The surface covered by the nanobody consisted of a helix and neighbouring strands and loops on a STAS domain-containing protein from Marispirochaeta. All structures and effects on binding described here were computed, not measured.

Target sequence: MEEAVLTVPIGTRCVIDTVKDLKSSLLEALNKSSEEVLLDVSQIEEIDTAGIQLFVSLFNEVEKRKIPLKFKGPMNEKVLEQFQLSGVRYGEQING

Starting nanobody sequence: DVQLVESGGGLVQAGGSLGLSCAASGTISPTYANGWYRQAPGKQREMVATSLSPGRELYADSAKGRFTISRDNAKNTVYLQMNSLKPEDTAVYYCNYFLTTDDGFLEIYWGQGTQVTVSS

Predicted complex (target, then binder):
């Protein structure tokens, strides 16, 4: 198997009532592999502040573990708007 | 890979105008989003303006009516025109690009920043 990337699907909703389960799935994936992680964000239709904070926490965690992180898009415009409004910087410490 | 270079910062008197540029090297997809952010000493970085698509722009309340974001896709350059500048606009200004690669991945690129200083 030539899988060089661990792919983690986010699903359609990355919101306050789904982020706990998503966080658990992401942590499990990170604990199983030190190789690159690919987040499939192409299916996300809804994201709120809790979802953005999950992404921030994930960015910080992969940086600490030195695990490369990539996103598979495209993102729909509503989701992209939320990221741009928050000003999330990939690979940089974010003090919320 | 894409590299972003901001330019146009400098010292300007209150009430003056300044135009910032953010030139991107390499091929940029026409579906990309871009924005301008600023960070003053001792403050958190804040969004100033963002362009999600042609005709779809968002501005912070502090920038509305004074600042205008625009882009020239032929030059791979995004601009921020700043008018009626105030001392509280003093900050390091950063641009970003949010784009999709040919392989379908999303990448966020940030510039190094350009200093804008508005004297009273």
């Amino acid at each position: 198997m030539e899988e060089a990337v661990l792919t983690v699907p986010i699903g359609t909703r990355c919101v306050i009532d789904t982020v706990k389960d998503l966080k658990s799935s992401l942590l499990e994936a990170l604990n199983k592999s030190s190789e690159e992680v690919l987040l499939d964000v192409s299916q996300i239709e809804e994201i709120d502040t809790a979802g953005i904070q999950l992404f921030v926490s994930l960015f910080n965690e992969v940086e600490k573990r030195k695990i490369p992180l990539k996103f598979k898009g495209p993102m729909n415009e509503k989701v992209l708007e939320q990221f741009q409004l928050s000003g999330v910087r990939y690979g940089e410490q974010i003090n919320g | 890979d894409v590299q972003l270079v901001e330019s146009g910062g400098g010292l300007v008197q209150a009430g003056g105008s300044l135009g910032l540029s953010c030139a991107a090297s390499g091929t940029i997809s026409p579906t990309y989003a871009n924005g301008w952010y600023r960070q003053a000493p001792g403050k958190q970085r804040e969004m100033v303006a963002t362009s999600l698509s042609p005709g779809r722009e968002l501005y912070a309340d502090s920038a509305k009516g004074r600042f205008t974001i625009s882009r020239d896709n032929a030059k791979n350059t995004v601009y921020l025109q700043m008018n009626s500048l105030k001392p509280e606009d003093t900050a390091v200004y950063y641009c970003n690009y949010f784009l999709t690669t040919d392989d379908g991945f999303l990448e966020i690129y940030w510039g190094q920043g350009t200093q804008v200083t508005v004297s009273s």

Residues were numbered sequentially along each chain, not by an antibody scheme. In the starting model, the binder's CDR2 lay against the target helix, with L52 on target E77, L80 and E81, and R56 forming salt bridges to those glutamates. Binder Y37, T50 and N96 hydrogen-bonded to target Q84. In CDR3, F98 rested on target M75 and L80, while the backbones of G104 and L106 paired with target G73 and F71, respectively.

The first design, L58R+L106I+E107L+Y109V, was predicted to stabilize the complex and became the current lead. In CDR2, R58 kept the leucine's contact with target E81, added a salt bridge to it and reached target L85. I106 preserved the existing contacts, and positions 107 and 109 had no stable partner before or after. Hydrogen bonding to target Q84 shifted from binder T50 and N96 to the backbones of N34 and S51. The new charge pair may have helped, but no replacement was tested alone.

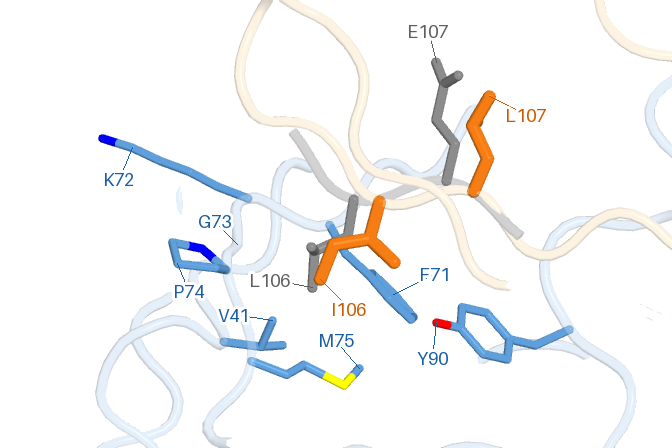
L106I and E107L near target F71, G73 and M75, with old side chains in gray, new ones in orange and target residues in blue. Only one of the repeated predictions is pictured each time, with dashes for its possible hydrogen bonds; only those that persist from model to model count as bonds in the text.

With Y32Q in CDR1, predicted binding was essentially unchanged. Neither tyrosine nor glutamine engaged the target consistently in this pose, which probably explained the indifference, and the lead was kept.

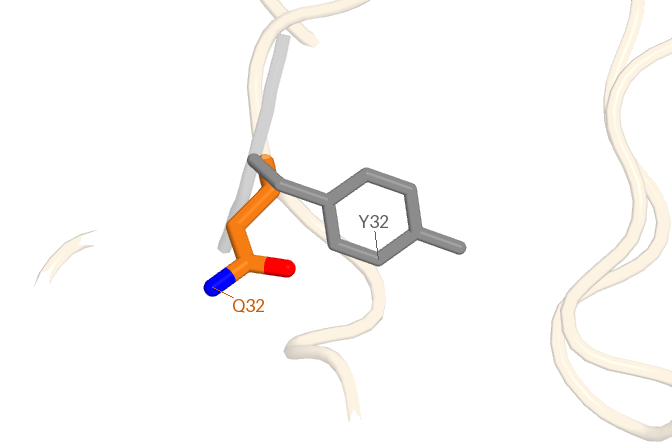
Y32Q, with no target residue close enough to be drawn.

A33N+F98Y+I106L+V109I gave a large predicted loss and was discarded. In the lead, A33 grazed target L80 and Q84, and F98 lay against target L80, F83 and Q84. The variant could not be placed reliably. Added bulk and polarity beside this largely hydrophobic patch seemed a likelier cause than the conservative replacements at 106 and 109.

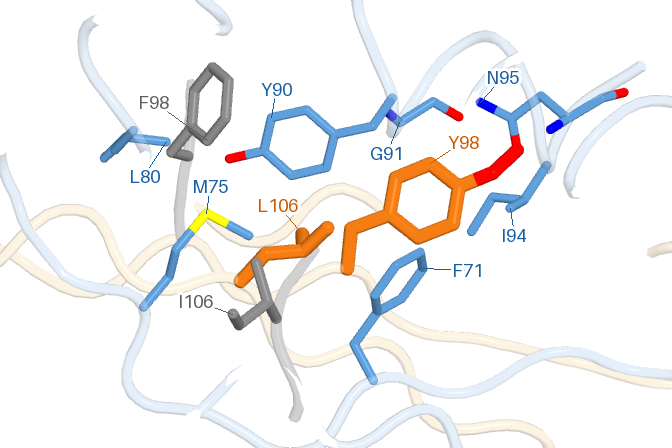
I106L and F98Y near target F71, M75, L80 and Y90.

G104W alone was predicted to destabilize the complex severely and was not kept. The CDR3 glycine had made a backbone hydrogen bond with target G73. No dependable pose emerged with tryptophan, whose large ring may have prevented the close approach that backbone pairing requires.

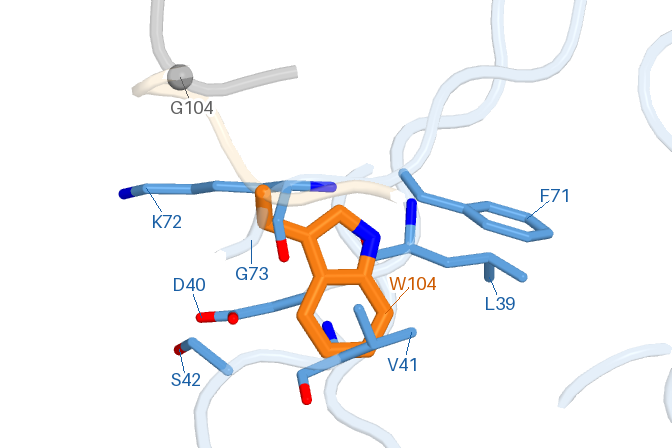
G104W laid onto the earlier design's pose, near target V41, F71, K72 and G73.

Predicted binding was reduced by T50H, so threonine stayed. This CDR2 residue had sat against target Q84, and the variant's position on the target was uncertain. An imidazole ring may have been too large for the space beside the helix.

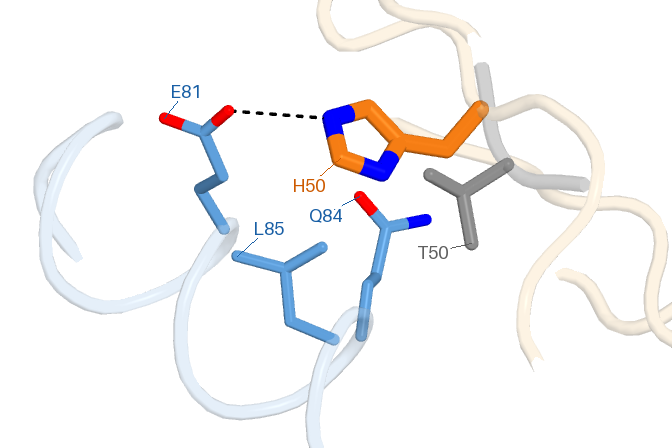
T50H beside target E81, Q84 and L85.

L52F+R58L+F98V produced a predicted gain and became the current lead. F52 extended the leucine's coverage of target E77 and L80 to E81. L58 still touched target E81 and L85, while the salt bridge to E81 passed to binder R56. V98 gave up the phenylalanine's close packing on the helix and only brushed target Q84 and Y90. Elsewhere, binder Y32 reached target P74, and binder Y37 gained a hydrogen bond to target Q84. Moving aromatic bulk from CDR3 to CDR2 may have seated the helix better, although the individual contributions were not separated.

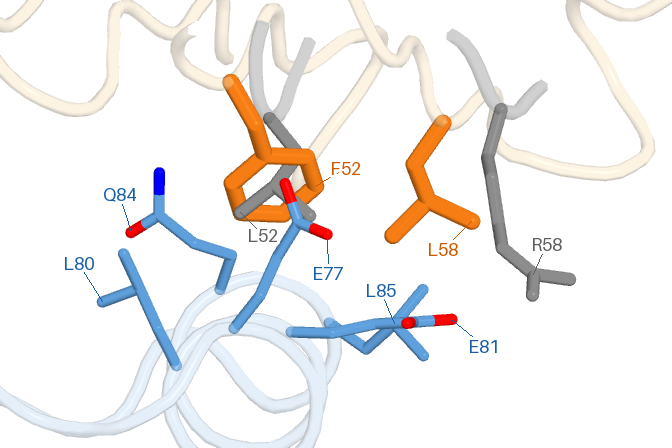
L52F and R58L along target E77, L80, E81 and L85.

F52L+V98I+I106L was predicted to be harmless but did not displace the lead. L52 met the same helix residues as phenylalanine, and I98 fitted more closely against target L80 and Q84. L106 kept the backbone bond to target F71 but lacked the isoleucine's bond to target E92 and its packing against F71, Y90 and G91. Gains on the helix may have offset these losses.

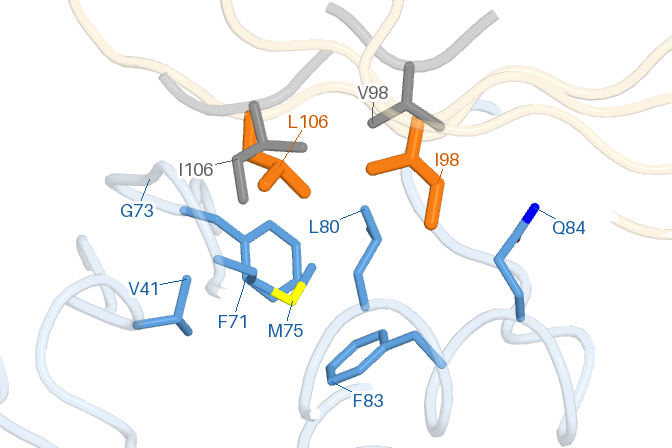
I106L and V98I near target F71, M75, L80 and Q84.

Predicted binding fell sharply with I106K+L107Y+V109M, which was dropped. In the lead, I106 occupied a hydrophobic site formed by target F71, M75 and Y90, while L107 and V109 lay over target I94. Burying a lysine charge in that site would be costly, but without a trustworthy pose the other replacements could not be excluded as causes.

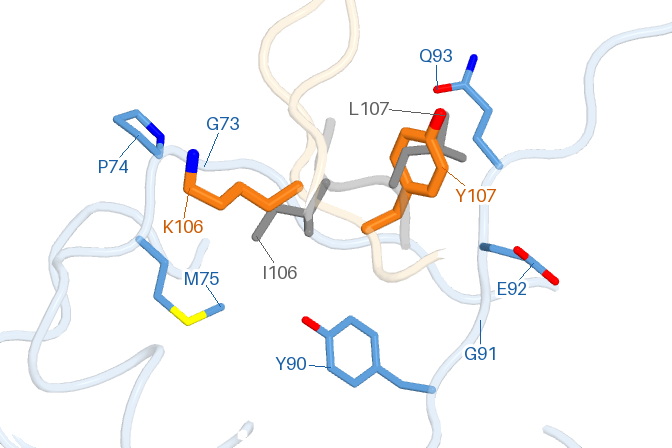
I106K and L107Y near target M75, Y90, G91 and E92.

G104E+L107V+V109L left predicted binding about the same, and the lead stood. E104 maintained the backbone bond to target G73, so glycine was not required there. V107 and L109 both still met target I94, although the shorter valine no longer reached target E92. These positions appeared to tolerate exchanges among aliphatic side chains.

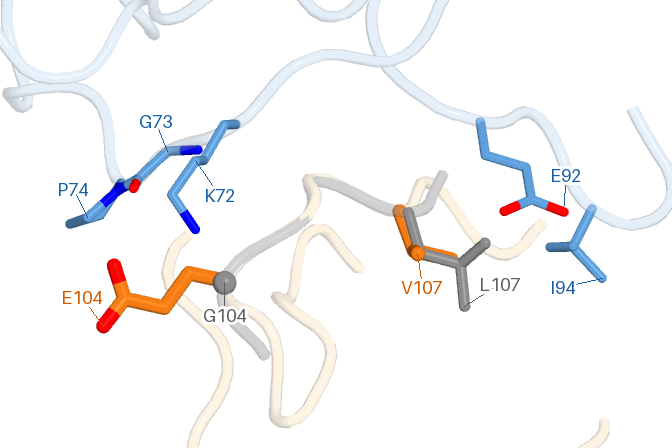
G104E and L107V near target K72, G73, E92 and I94.

The CDR3 replacement F105Y was predicted to be neutral and was not carried forward. Phenylalanine had lain across target L38, K70 and K72, whereas tyrosine retained only L38. Contact with those lysines therefore seemed to contribute little.

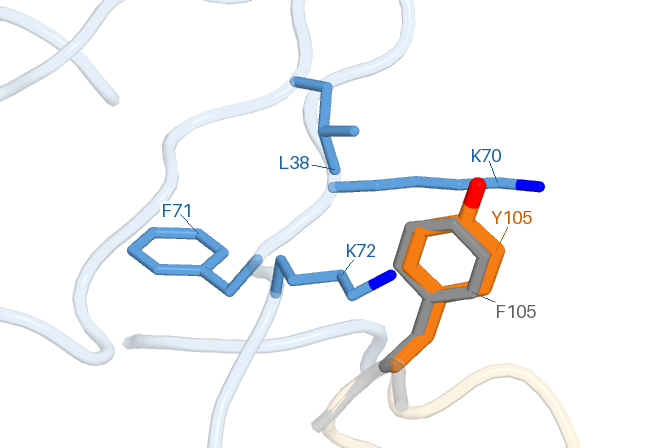
F105Y beside target L38, K70 and K72.

A33T+F52Y+T100S+F105M was predicted to be very harmful and was set aside. A33 and T100 had only skimmed target L80 and P74, respectively, while F52 covered the helix and F105 covered target L38. The variant had no well-defined pose. Crowding near target L80 by threonine and tyrosine was one possible cause, and loss of the ring at 105 was another.

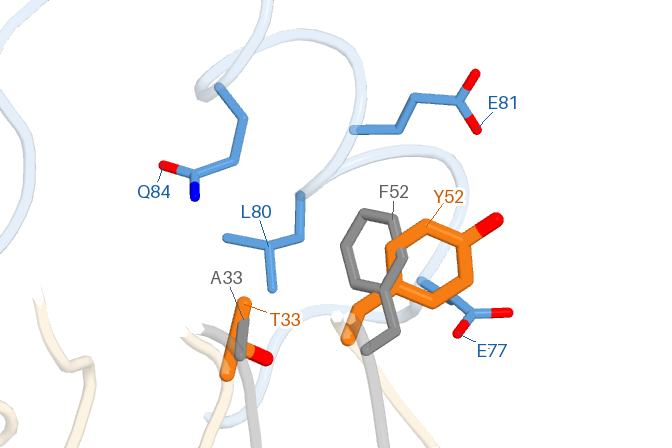
F52Y and A33T laid onto the earlier design's pose, near target E77, L80, E81 and Q84.

L58S+L107F+I108P+V109L greatly reduced predicted binding, leaving the lead in place. I108 had rested on target Y90 and Q93 and paired its backbone with target E92 and I94, like a neighbouring β-strand. Proline lacks the amide hydrogen needed for such pairing and was the most plausible cause. However, serine also removed the leucine that had touched target E81 and L85, and no reliable model was available to distinguish these effects.

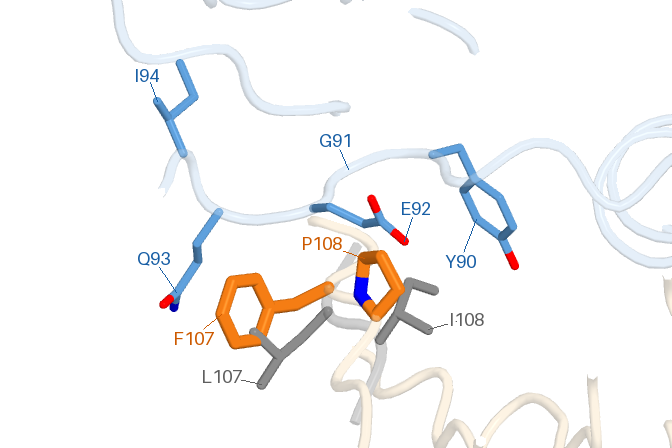
I108P and L107F along target Y90 to I94.

V98S+I106T+V109P led to a large predicted loss and was rejected. The lead had placed V98 near target Y90, I106 against target F71, M75 and Y90, and V109 on target I94. The variant's binding mode was unresolved. Small hydroxyl-bearing side chains probably suited this nonpolar surface poorly, and proline may have distorted the paired CDR3 backbone.

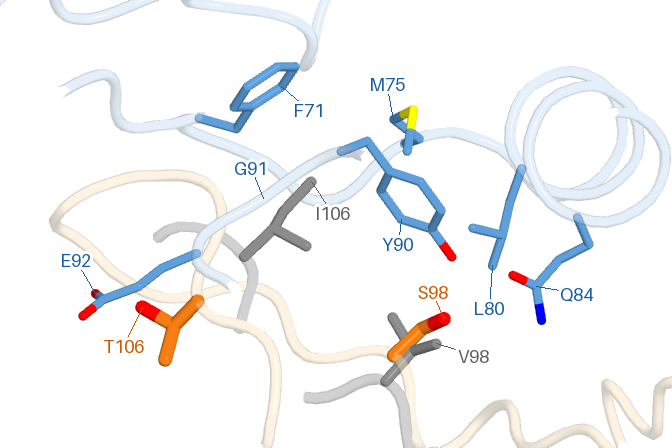
I106T and V98S laid onto the earlier design's pose, near target F71, M75, L80 and Y90.

L58F+I106V+L107G was predicted to destabilize the complex and was not adopted. F58 met target E81 and L85, as leucine had. V106 kept its backbone bonds but lost contact with target G73, M75, Y90 and G91, and G107 scarcely reached target E92 and I94. Binder W110, in the framework, also lost its contacts with target I94, N95 and G96. The smaller CDR3 side chains may have loosened this whole segment.

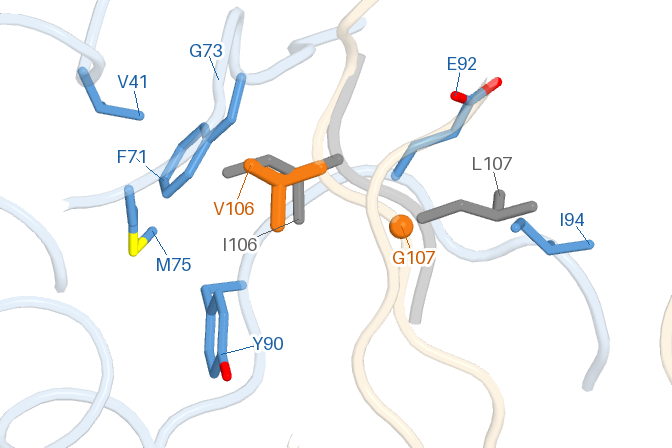
I106V and L107G near target F71, M75, Y90, E92 and I94.

I108V improved predicted binding and gave the new lead. Like isoleucine, valine touched target Y90 and Q93 and paired with the backbone of target E92 and I94. The only added contact was between binder V98 and target Y90. Removing a methyl group may have let CDR3 settle around that tyrosine while preserving the β-branching that favors an extended strand.

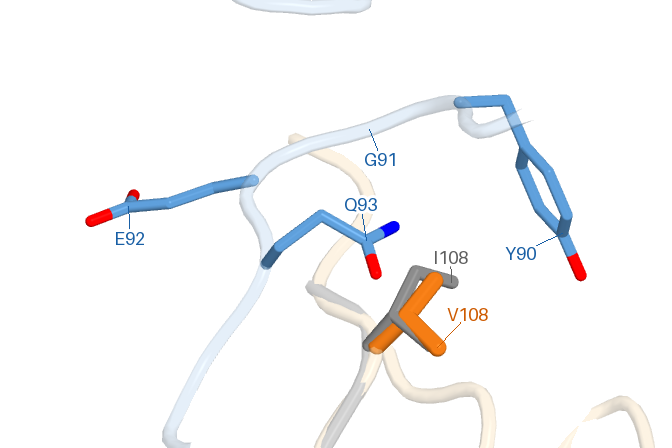
I108V beside target Y90, G91, E92 and Q93.

Y32Q+G104N+I106L was predicted to be helpful and became the current lead. Q32 kept the tyrosine's contacts with target P74 and L80 and added a hydrogen bond to the backbone of target M75. N104 retained the bond to target G73 and leaned on target K72, which binder F105 released. L106 held most of the isoleucine's contacts, and binder V98 and T100 closed onto target L80 and P74, respectively. Y32Q had been neutral when residue 32 lay away from the target, so any benefit here may have depended on the intervening replacements, and it could not be credited alone.

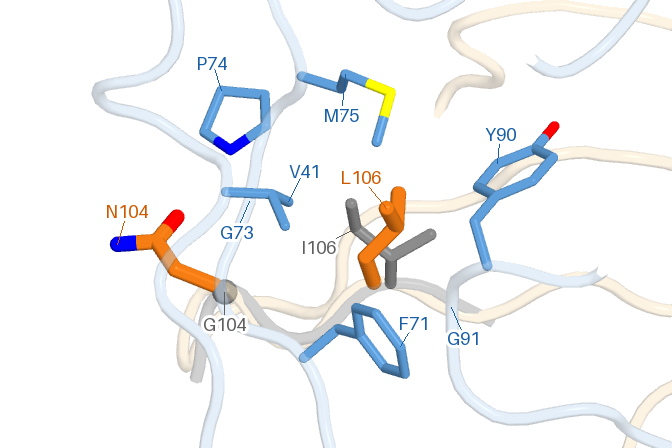
I106L and G104N near target F71, G73, M75 and Y90.

For N96Y, at the base of CDR3, the result was a predicted loss, and asparagine was retained. Asparagine had made only marginal contact with target Q84, whereas tyrosine pressed against it and formed a hydrogen bond. Other contacts also appeared, but binder M47 lost target Q84 and L85, and binder V98 lost target L80. The ring may have displaced packing that was worth more than the new bonds.

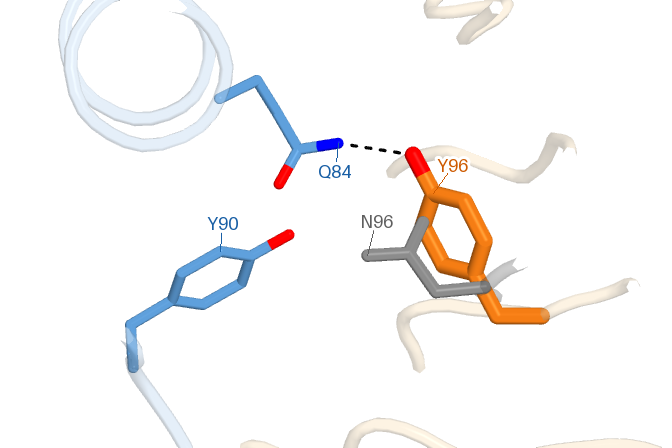
N96Y beside target Q84 and Y90.

Q32H+R56K+V98M was predicted to destabilize the complex strongly and was discarded. It altered the glutamine bonded to target M75, the arginine bridging target E77 and E81, and the valine against target L80 and Y90. Lysine keeps the charge but may span the glutamates less well than arginine. With no credible pose, the cause remained open.

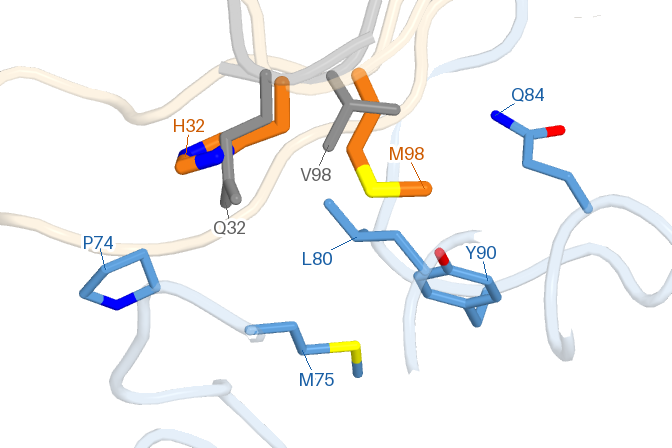
V98M and Q32H near target P74, M75, L80 and Y90.

With Q32W+L58I+F105W+V108L, predicted binding was much reduced, and the lead was kept. W32 removed the amide that had bonded to target M75, and W105 enlarged the ring that had lain on target L38. I58 altered a helix contact, and L108 removed β-branching opposite target E92 and I94. The variant could not be positioned with confidence, so any of these might have contributed.

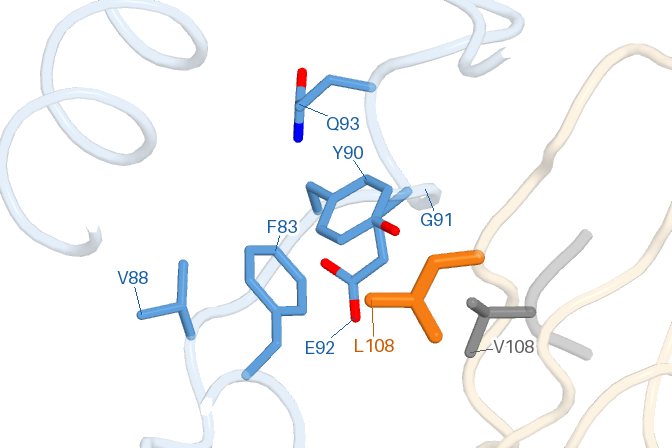
V108L near target F83, V88, Y90 and E92.

The best design overall was the lead obtained with Y32Q+G104N+I106L. It differed from the start by Y32Q+L52F+F98V+G104N+E107L+I108V+Y109V, positions 58 and 106 having returned to leucine. Its predicted binding was greatly improved over the start, and its modelled interface was of moderate confidence.

Final nanobody sequence: DVQLVESGGGLVQAGGSLGLSCAASGTISPTQANGWYRQAPGKQREMVATSFSPGRELYADSAKGRFTISRDNAKNTVYLQMNSLKPEDTAVYYCNYVLTTDDNFLLVVWGQGTQVTVSS

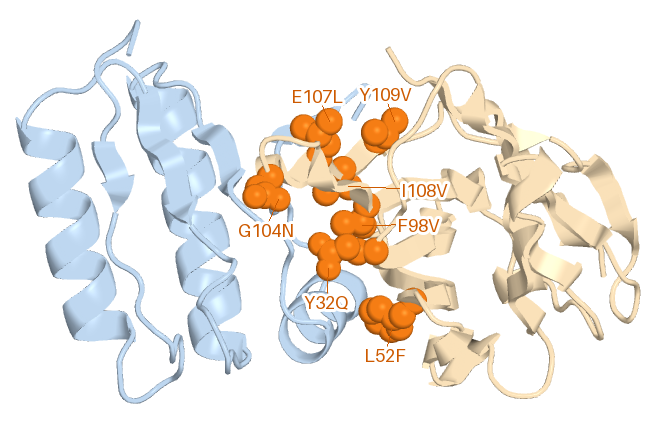
The whole final complex, with the target in pale blue, the binder in pale orange and side chains that differ from the start as orange spheres.

Taken together, the predictions favored a binder that held the target helix while pairing CDR3 with the neighbouring strands. On the helix, they favored phenylalanine or leucine at binder position 52 over target L80, with R56 bridging target E77 and E81 and L58 against target L85. Binder Y37 and T50 hydrogen-bonded to target Q84, and binder Q32 to the backbone of target M75. In CDR3, the preferred pattern was a compact aliphatic residue at 98, leucine or isoleucine at 106 against target F71, M75 and Y90, and valine at 108 opposite target E92 and I94. Aliphatic residues at 107 and 109 flanked that valine, and W110 continued the pairing. Position 104 accepted glycine, glutamate or asparagine, and 105 accepted phenylalanine or tyrosine.

The clearest replacements to avoid, each predicted to be harmful alone, were tryptophan at 104 and the rings introduced beside target Q84, histidine at 50 and tyrosine at 96. Evidence from combined replacements also argued, less directly, against proline at 108 or 109, charged, polar or smaller residues at 106, glycine at 107, and enlargement of binder A33.